# Shaping a minibinder for ALG13

The site in question mixes greasy side chains with charged and polar ones across several helices and loops. A binder has to cover the former without stranding the latter, and hold its own fold while doing so. The target is the UDP-N-acetylglucosamine transferase subunit ALG13 from Gamasina, possibly just one domain of it, and the binder has 76 residues.

Target sequence: MAKAGLRTVFVTVGTTQFDDLVTEVTKLETVQLLSGCGYSKIVVQFGSGTIPKIKHRAVSFFDFKSSLENDMRAADLIISHAGAGSILEAVRHRKSKLIVVVNEKLLDNHQLELARAMDSNGYAACTTVEKLAETIQRVQDEVFVPFPEQDKSKFPEVLNNILGWR

Starting binder: MSEDERRLRRFARRIAERRRAGAAEPESGETISLRVLLIRSDGEVSEYAAEVPAIDWSDILRAAREEGIPPAVENQ

In silico complex, binder last:
Amino acid sequence: MAKAGLRTVFVTVGTTQFDDLVTEVTKLETVQLLSGCGYSKIVVQFGSGTIPKIKHRAVSFFDFKSSLENDMRAADLIISHAGAGSILEAVRHRKSKLIVVVNEKLLDNHQLELARAMDSNGYAACTTVEKLAETIQRVQDEVFVPFPEQDKSKFPEVLNNILGWR
Amino acid sequence: MSEDERRLRRFARRIAERRRAGAAEPESGETISLRVLLIRSDGEVSEYAAEVPAIDWSDILRAAREEGIPPAVENQ
């Protein structure tokens, strides 16, 4: 059930540059779309990219923080680039809907593969910058599958035996 | 042993080999949480975690790329 009061969107590109995403989410049209969906605050991490030029009372942005935990916990919608670290951090915040935006200018097969796997399992919605507005509208009524807990047994046995504490 | 478990073992062996070649290891009991996301052969996504000695993670990222595993994510 969505909160009745303040609803927040957190947009993150991590420490990378993904200015196409930052530009798209800070367009007045997109801000108005998010407002129409009931979001009153949009926080944008633009990473190593260019500071957005928009001046709007609902939009704030920053480049880097030592931890995104508070921003992710506060968000009712997270729009993230397809980096594995950002996806994993975001998907653990169960109250939030998660949109993963693939950067089509990158040729990193691992990001695309992960984003598609998260979508096909129902953990997140995978999209592109061009289809972001459509995806925002679609996820408002979507129910996501909770991401499974860590497996803490198989990897420690293998890794400890091999790494050597020599 | 499943194919997914074999991939984790290959990943871990590459890390161990690269660490031995570097000759470095922590002198204290410092640990970090090593996390690996694996897209399994059945299409599922699993997060594996282990507490490990602190090491240079550049070799871990290289090994993950070579094995087709999404980049490992570590927390401290």

Every structure and outcome here is computed rather than measured. Each variant is built on and compared with the best design so far, called the incumbent. Changes are always in the binder.

## 1. E47D

Q: Binder Glu47, on strand 2, forms a salt bridge with target Arg92, packs against Leu88, Phe147 and Gln150, and hydrogen-bonds to Gln150 and the Asp151 backbone. Does E47D strengthen or weaken the complex?

A: It weakens the predicted complex. Aspartate keeps the hydrogen bonds but loses Arg92 and Leu88. Its charge is the same, so the missing carbon probably leaves it short of reach.

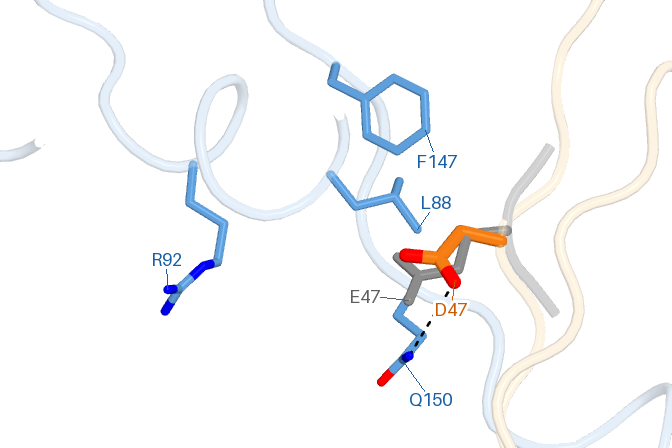
E47D near target Leu88, Arg92, Phe147 and Gln150, with the old side chain gray, the new one orange and target residues blue. The close-ups each come from a single predicted structure, whose polar contacts are dashed; the text follows the consensus of the predictions, so the two can differ.

## 2. R35P, L61E, V73P

Q: Binder Arg35, on strand 1, lies against target Leu88. Leu61 on helix 2 and Val73 on strand 3 have no lasting target contact. Do R35P, L61E and V73P together help, hurt or stay neutral?

A: They hurt badly in the prediction, and no reliable bound arrangement emerges. Proline lacks a backbone NH, so two in strands may disrupt the binder's sheet, though no change is isolated.

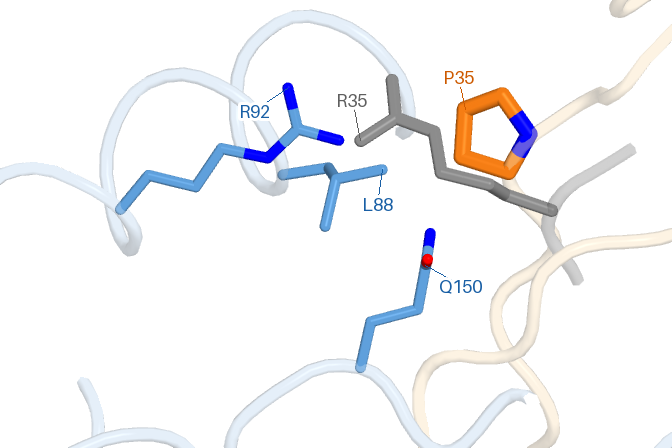
R35P beside target Leu88, Arg92 and Gln150.

## 3. F11S, I15K, L34E

Q: Binder Phe11 on helix 1 and Leu34 on strand 1 both contact target Phe155, while Ile15 on helix 1 meets Leu163. Would you expect F11S, I15K and L34E to improve, impair or maintain binding?

A: They likely impair it severely, and the binder cannot be placed with confidence. Polar and charged groups are plausibly poor partners for this greasy patch.

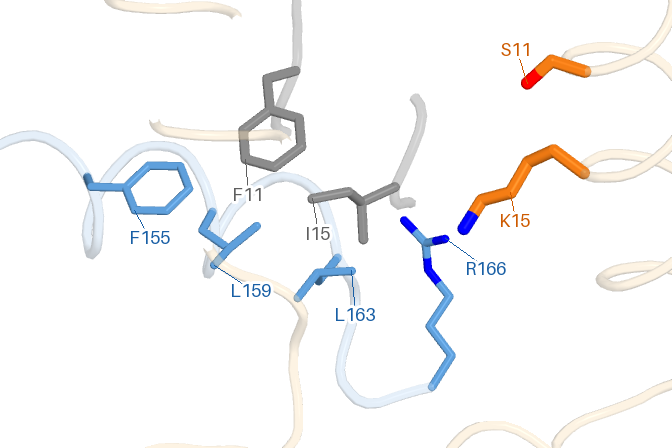
I15K and F11S overlaid on the incumbent's pose, with target Phe155, Leu159, Leu163 and Arg166.

## 4. E44S

Q: Binder Glu44, on strand 2, hydrogen-bonds to target Tyr123. Would E44S bind any differently from the incumbent?

A: No, predicted binding is essentially the same. Serine gives up that bond and only grazes target Asn121, suggesting the bond is worth little. The incumbent stays.

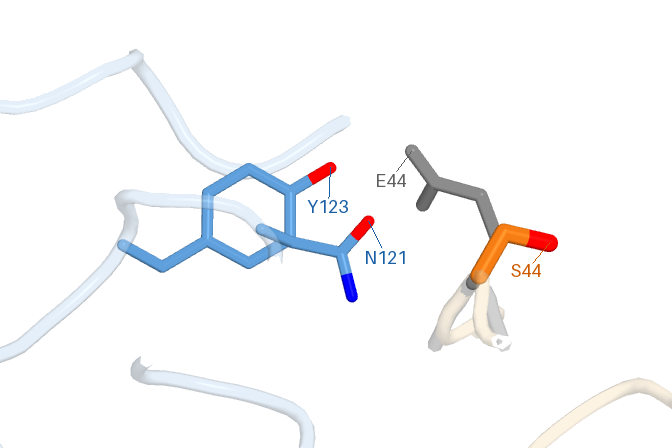
E44S with target Asn121 and Tyr123.

## 5. E44Q

Q: E44Q keeps the length of the binder glutamate that bonds to target Tyr123 but removes its charge. Is this variant worth pursuing for binding?

A: Not for binding, which is predicted to be about unchanged. Glutamine also loses the bond and just brushes target Asn121, so the charge appears dispensable.

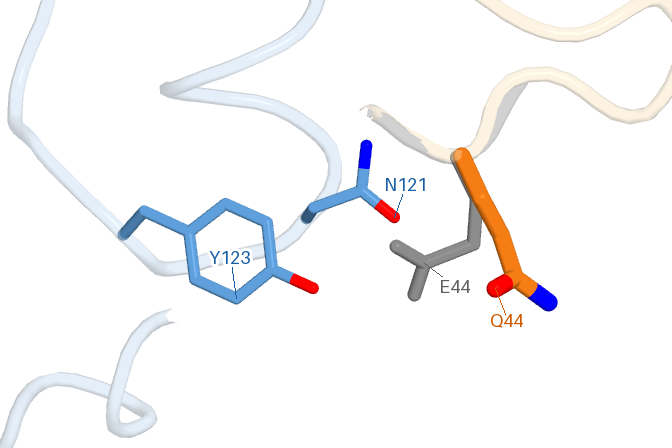
E44Q with target Asn121 and Tyr123.

## 6. R9W, E25S, G43P

Q: Binder Arg9, on helix 1, rests on target Val158, and loop residue Glu25 skims Trp165. Binder Gly43, on strand 2, hydrogen-bonds through its backbone to target Asn121. Do R9W, E25S and G43P strengthen or weaken the complex?

A: They greatly weaken the modelled complex, leaving its geometry uncertain. Proline may forbid a backbone shape that glycine allows, or tryptophan may crowd the helix contact; the variant cannot separate these possibilities.

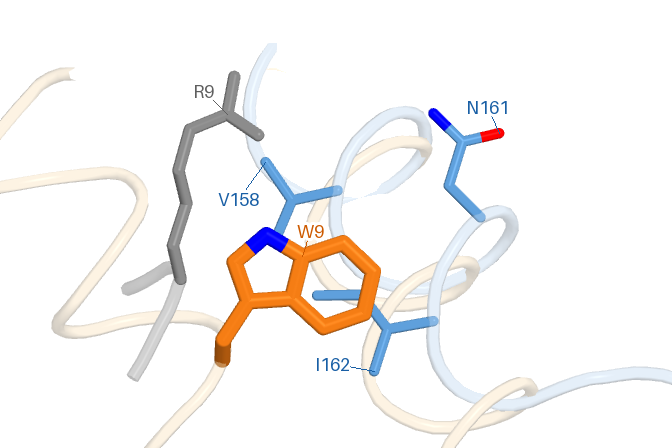
R9W overlaid on the incumbent's pose, with target Val158, Asn161 and Ile162.

## 7. L37H, E44Y, G68L

Q: Binder Leu37, on strand 1, nestles against target Ala84, Leu88 and Leu114. Binder Glu44 bonds to target Tyr123, and loop residue Gly68 lightly touches target His110. How would you rate L37H, E44Y and G68L: helpful, harmful or neutral?

A: Very harmful, by prediction, with no dependable docking. A polar histidine among nonpolar neighbors is one suspect, but the added bulk at 44 or 68 could also matter.

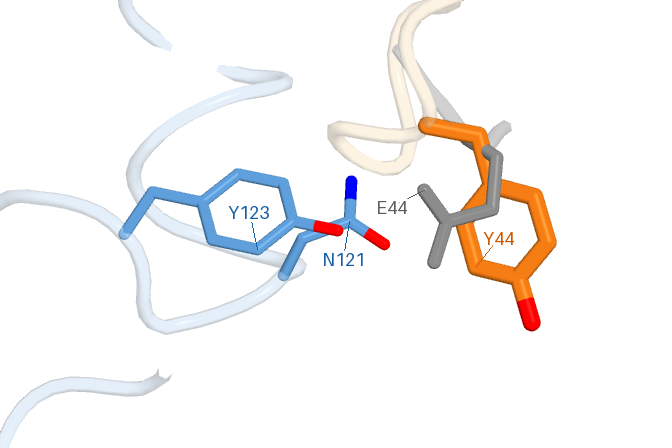
E44Y overlaid on the incumbent's pose, with target Asn121 and Tyr123.

## 8. R35Y, D56F, P71I

Q: Binder Arg35 lies against target Leu88, loop residue Asp56 has no regular partner on the target, and Pro71 on strand 3 grazes target Ala84. Do you expect R35Y, D56F and P71I to improve, impair or maintain binding?

A: They likely improve it greatly, and this variant becomes the incumbent. Tyr35 keeps the contact with target Leu88, Phe56 reaches Leu163, and Ile71 brushes Ala84 and Gly85. Binder Ala49 loses its backbone bond to target Asp151. More nonpolar coverage and a strand freed of proline may both contribute, but no single change can take the credit.

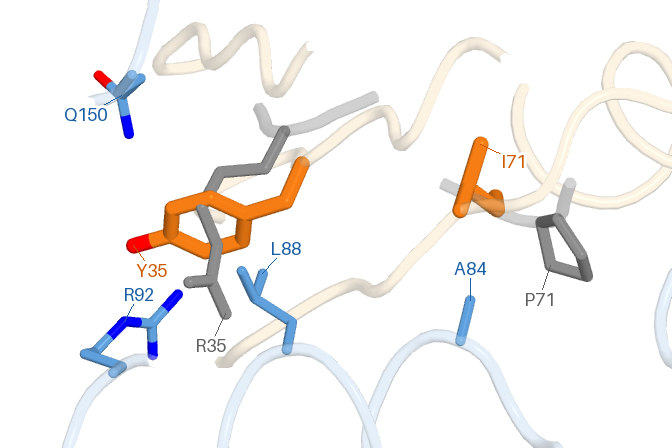
R35Y and P71I with target Ala84, Leu88, Arg92 and Gln150.

## 9. L61E

Q: Binder Leu61, on helix 2, makes no sustained target contact. Would L61E alone bind any differently from the incumbent?

A: Yes, it is predicted to bind more strongly and becomes the incumbent. Glu61 also stays clear of the target, but other contacts shift. Binder Leu8, Arg9 and Ile15 gain target Val158, Ile162 and Leu163 respectively, while binder Leu37 loses Ala84 and Phe147, and Tyr48 loses Phe155. The effect seems indirect, perhaps a reseating of helix 1. It also casts more suspicion on the prolines in variant 2, although the background differs.

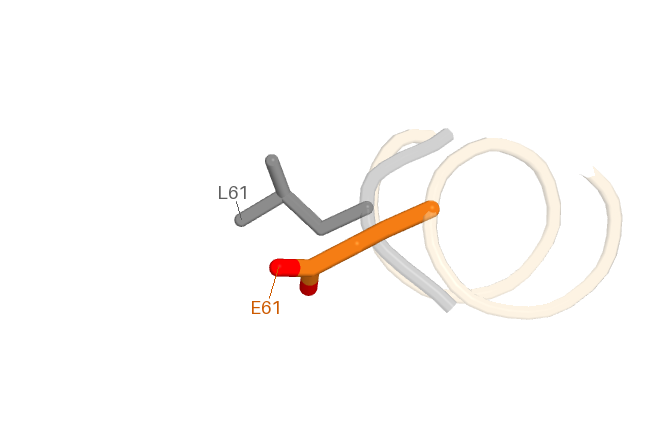
L61E, with no target residue close enough to draw.

## 10. E66D

Q: Binder Glu66, on helix 2, has no steady contact with the target. Is E66D worth pursuing for binding?

A: No, computed binding is about level. Aspartate finds no partner either, so side-chain length probably matters little here.

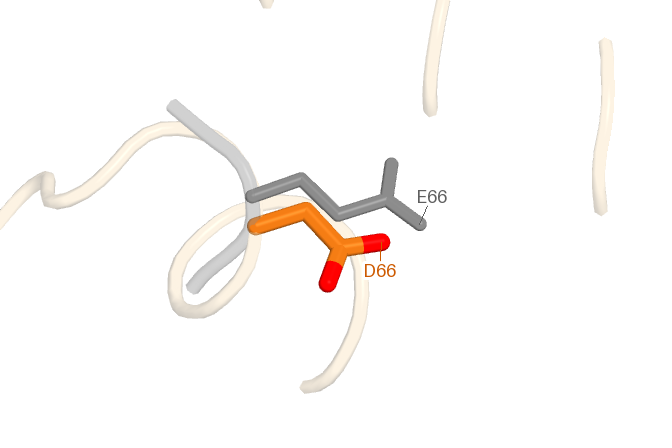
E66D, with no target residue in range.

## 11. D59F, R65E, E66D

Q: On binder helix 2, Arg65 skims target His110, while Asp59 and Glu66 lack lasting contacts. Do D59F, R65E and E66D strengthen or weaken the complex?

A: Neither, in the prediction. Glu65 still skims target His110 and the others remain unengaged. An added aromatic ring presumably offers little without a surface to cover.

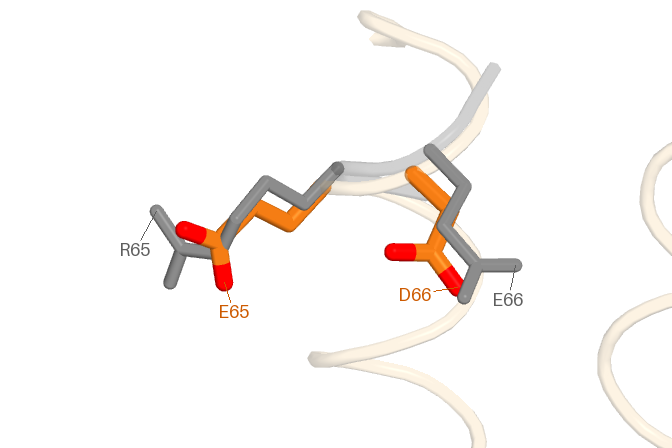
R65E and E66D, with no target residue near enough to show.

## 12. R7V, A24I, E44S

Q: Binder Arg7 on helix 1 and Ala24 in a loop have no persistent target contacts, and Glu44 now only grazes target Asn121 and Tyr123. Do R7V, A24I and E44S help, hurt or stay neutral?

A: They are predicted to be neutral. Val7 and Ile24 stay unengaged, and Ser44 brushes target Asn121. Binder Tyr35 picks up target Gln150 and Leu37 regains Phe147, apparently too little to matter.

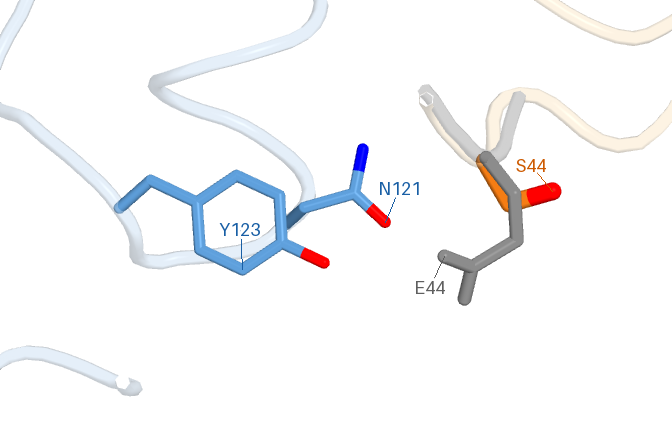
E44S in this combination, with target Asn121 and Tyr123.

## 13. E44S

Q: With binder Glu44 lightly touching target Asn121 and Tyr123, would E44S alone improve, impair or maintain the incumbent's binding?

A: It likely maintains it. Serine grazes target Asn121, and binder Leu37 again reaches target Phe147. Position 44 seems peripheral in this background too, and the incumbent keeps its glutamate.

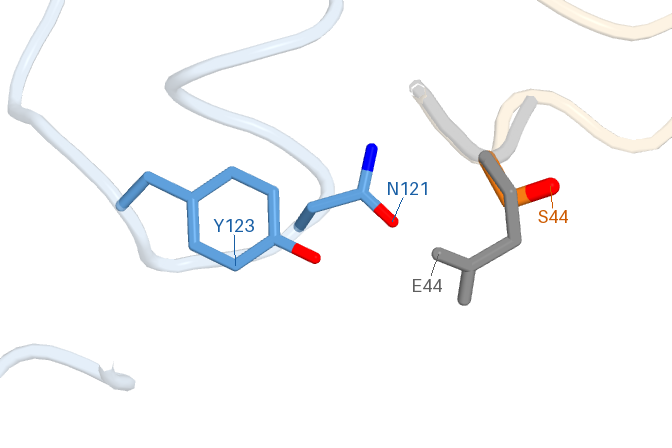
E44S alone, with target Asn121 and Tyr123.

## 14. E74R

Q: Binder Glu74, on strand 3, makes glancing contact with target Arg92. Would E74R bind any differently from the incumbent?

A: Yes, more weakly, according to the prediction. Arg74 loses that contact, possibly through repulsion between like charges. Elsewhere, binder Glu5 loses its packing and salt bridge with target Lys154, and Leu8 leaves Val158. Binder Leu37 and Tyr48 regain target Ala84 and Phe155, evidently without compensating.

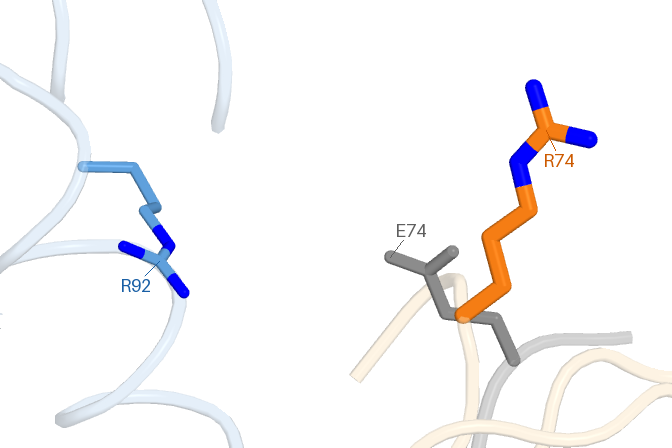
E74R with target Arg92.

## 15. I55N

Q: Binder Ile55 sits in a loop without a steady target contact. Is I55N worth pursuing for binding?

A: No, it is predicted to bind worse. Asn55 makes no steady contact either, but binder Ile15 loses target Trp165. Isoleucine may support the binder's local packing, though the contacts do not establish this.

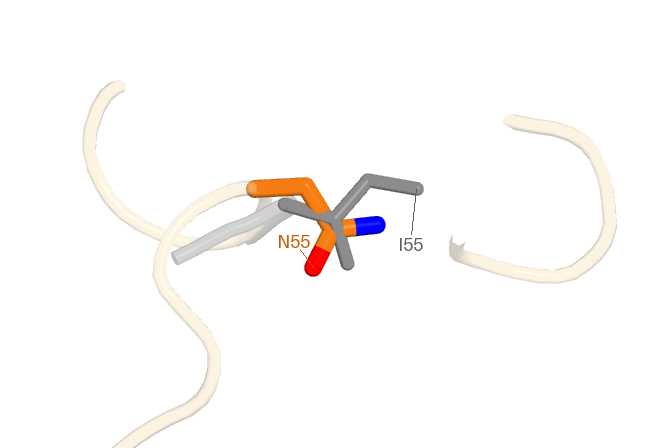
I55N, with no target residue close enough to draw.

## 16. R62A, R65E, N75P

Q: Binder Arg62 on helix 2 and Asn75 on strand 3 have no regular target partners, and Arg65 skims target His110. Do R62A, R65E and N75P strengthen or weaken the complex?

A: Neither, as modelled, and their contacts stay much the same. This strand proline may be tolerated because it sits almost at the chain's end.

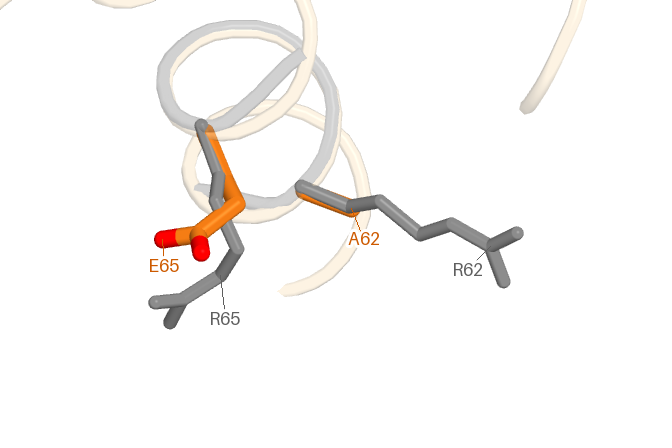
R65E and R62A, with no target residue in range.

## What this target wants

The best design is variant 9, carrying R35Y, D56F, P71I and L61E. It is predicted to bind far better than the start, with a confidently modelled interface.

Final binder: MSEDERRLRRFARRIAERRRAGAAEPESGETISLYVLLIRSDGEVSEYAAEVPAIFWSDIERAAREEGIPIAVENQ

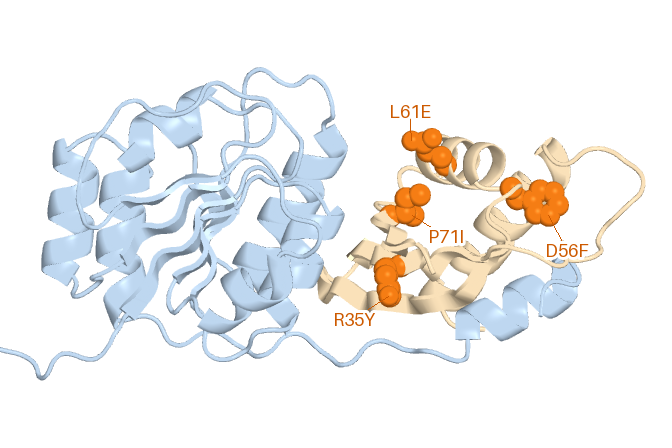
The final complex, with the target pale blue, the binder pale orange and side chains that differ from the start as orange spheres.

The predictions favor nonpolar coverage of two patches. Binder Leu8, Phe11, Leu34, Val36 and Ala50 surround target Phe155, with Ile15 on Leu163 and Trp165, and Phe56 now also on Trp165. Binder Leu37, Ile39, Val45 and Pro70 cover the patch around target Leu88, Leu114, Ala117 and Met118. These roles rest on modelled contacts and grouped changes rather than individual tests.

Among polar contacts, the predictions favor a full-length glutamate at binder position 47 to reach target Arg92, and glutamate over arginine at 74. The final model also has backbone bonds from binder Glu47 and Ala49 to target Asp151 and from Gly43 to Asn121, plus the salt bridge from binder Glu5 to target Lys154.

Away from the interface, glutamate is preferred to leucine at binder position 61, and isoleucine to asparagine at 55. Position 44 accepts serine or glutamine, and several helix 2 positions tolerate change without gain. The predictions argue against combinations that put polar groups into the greasy patches or prolines into the contacting strands.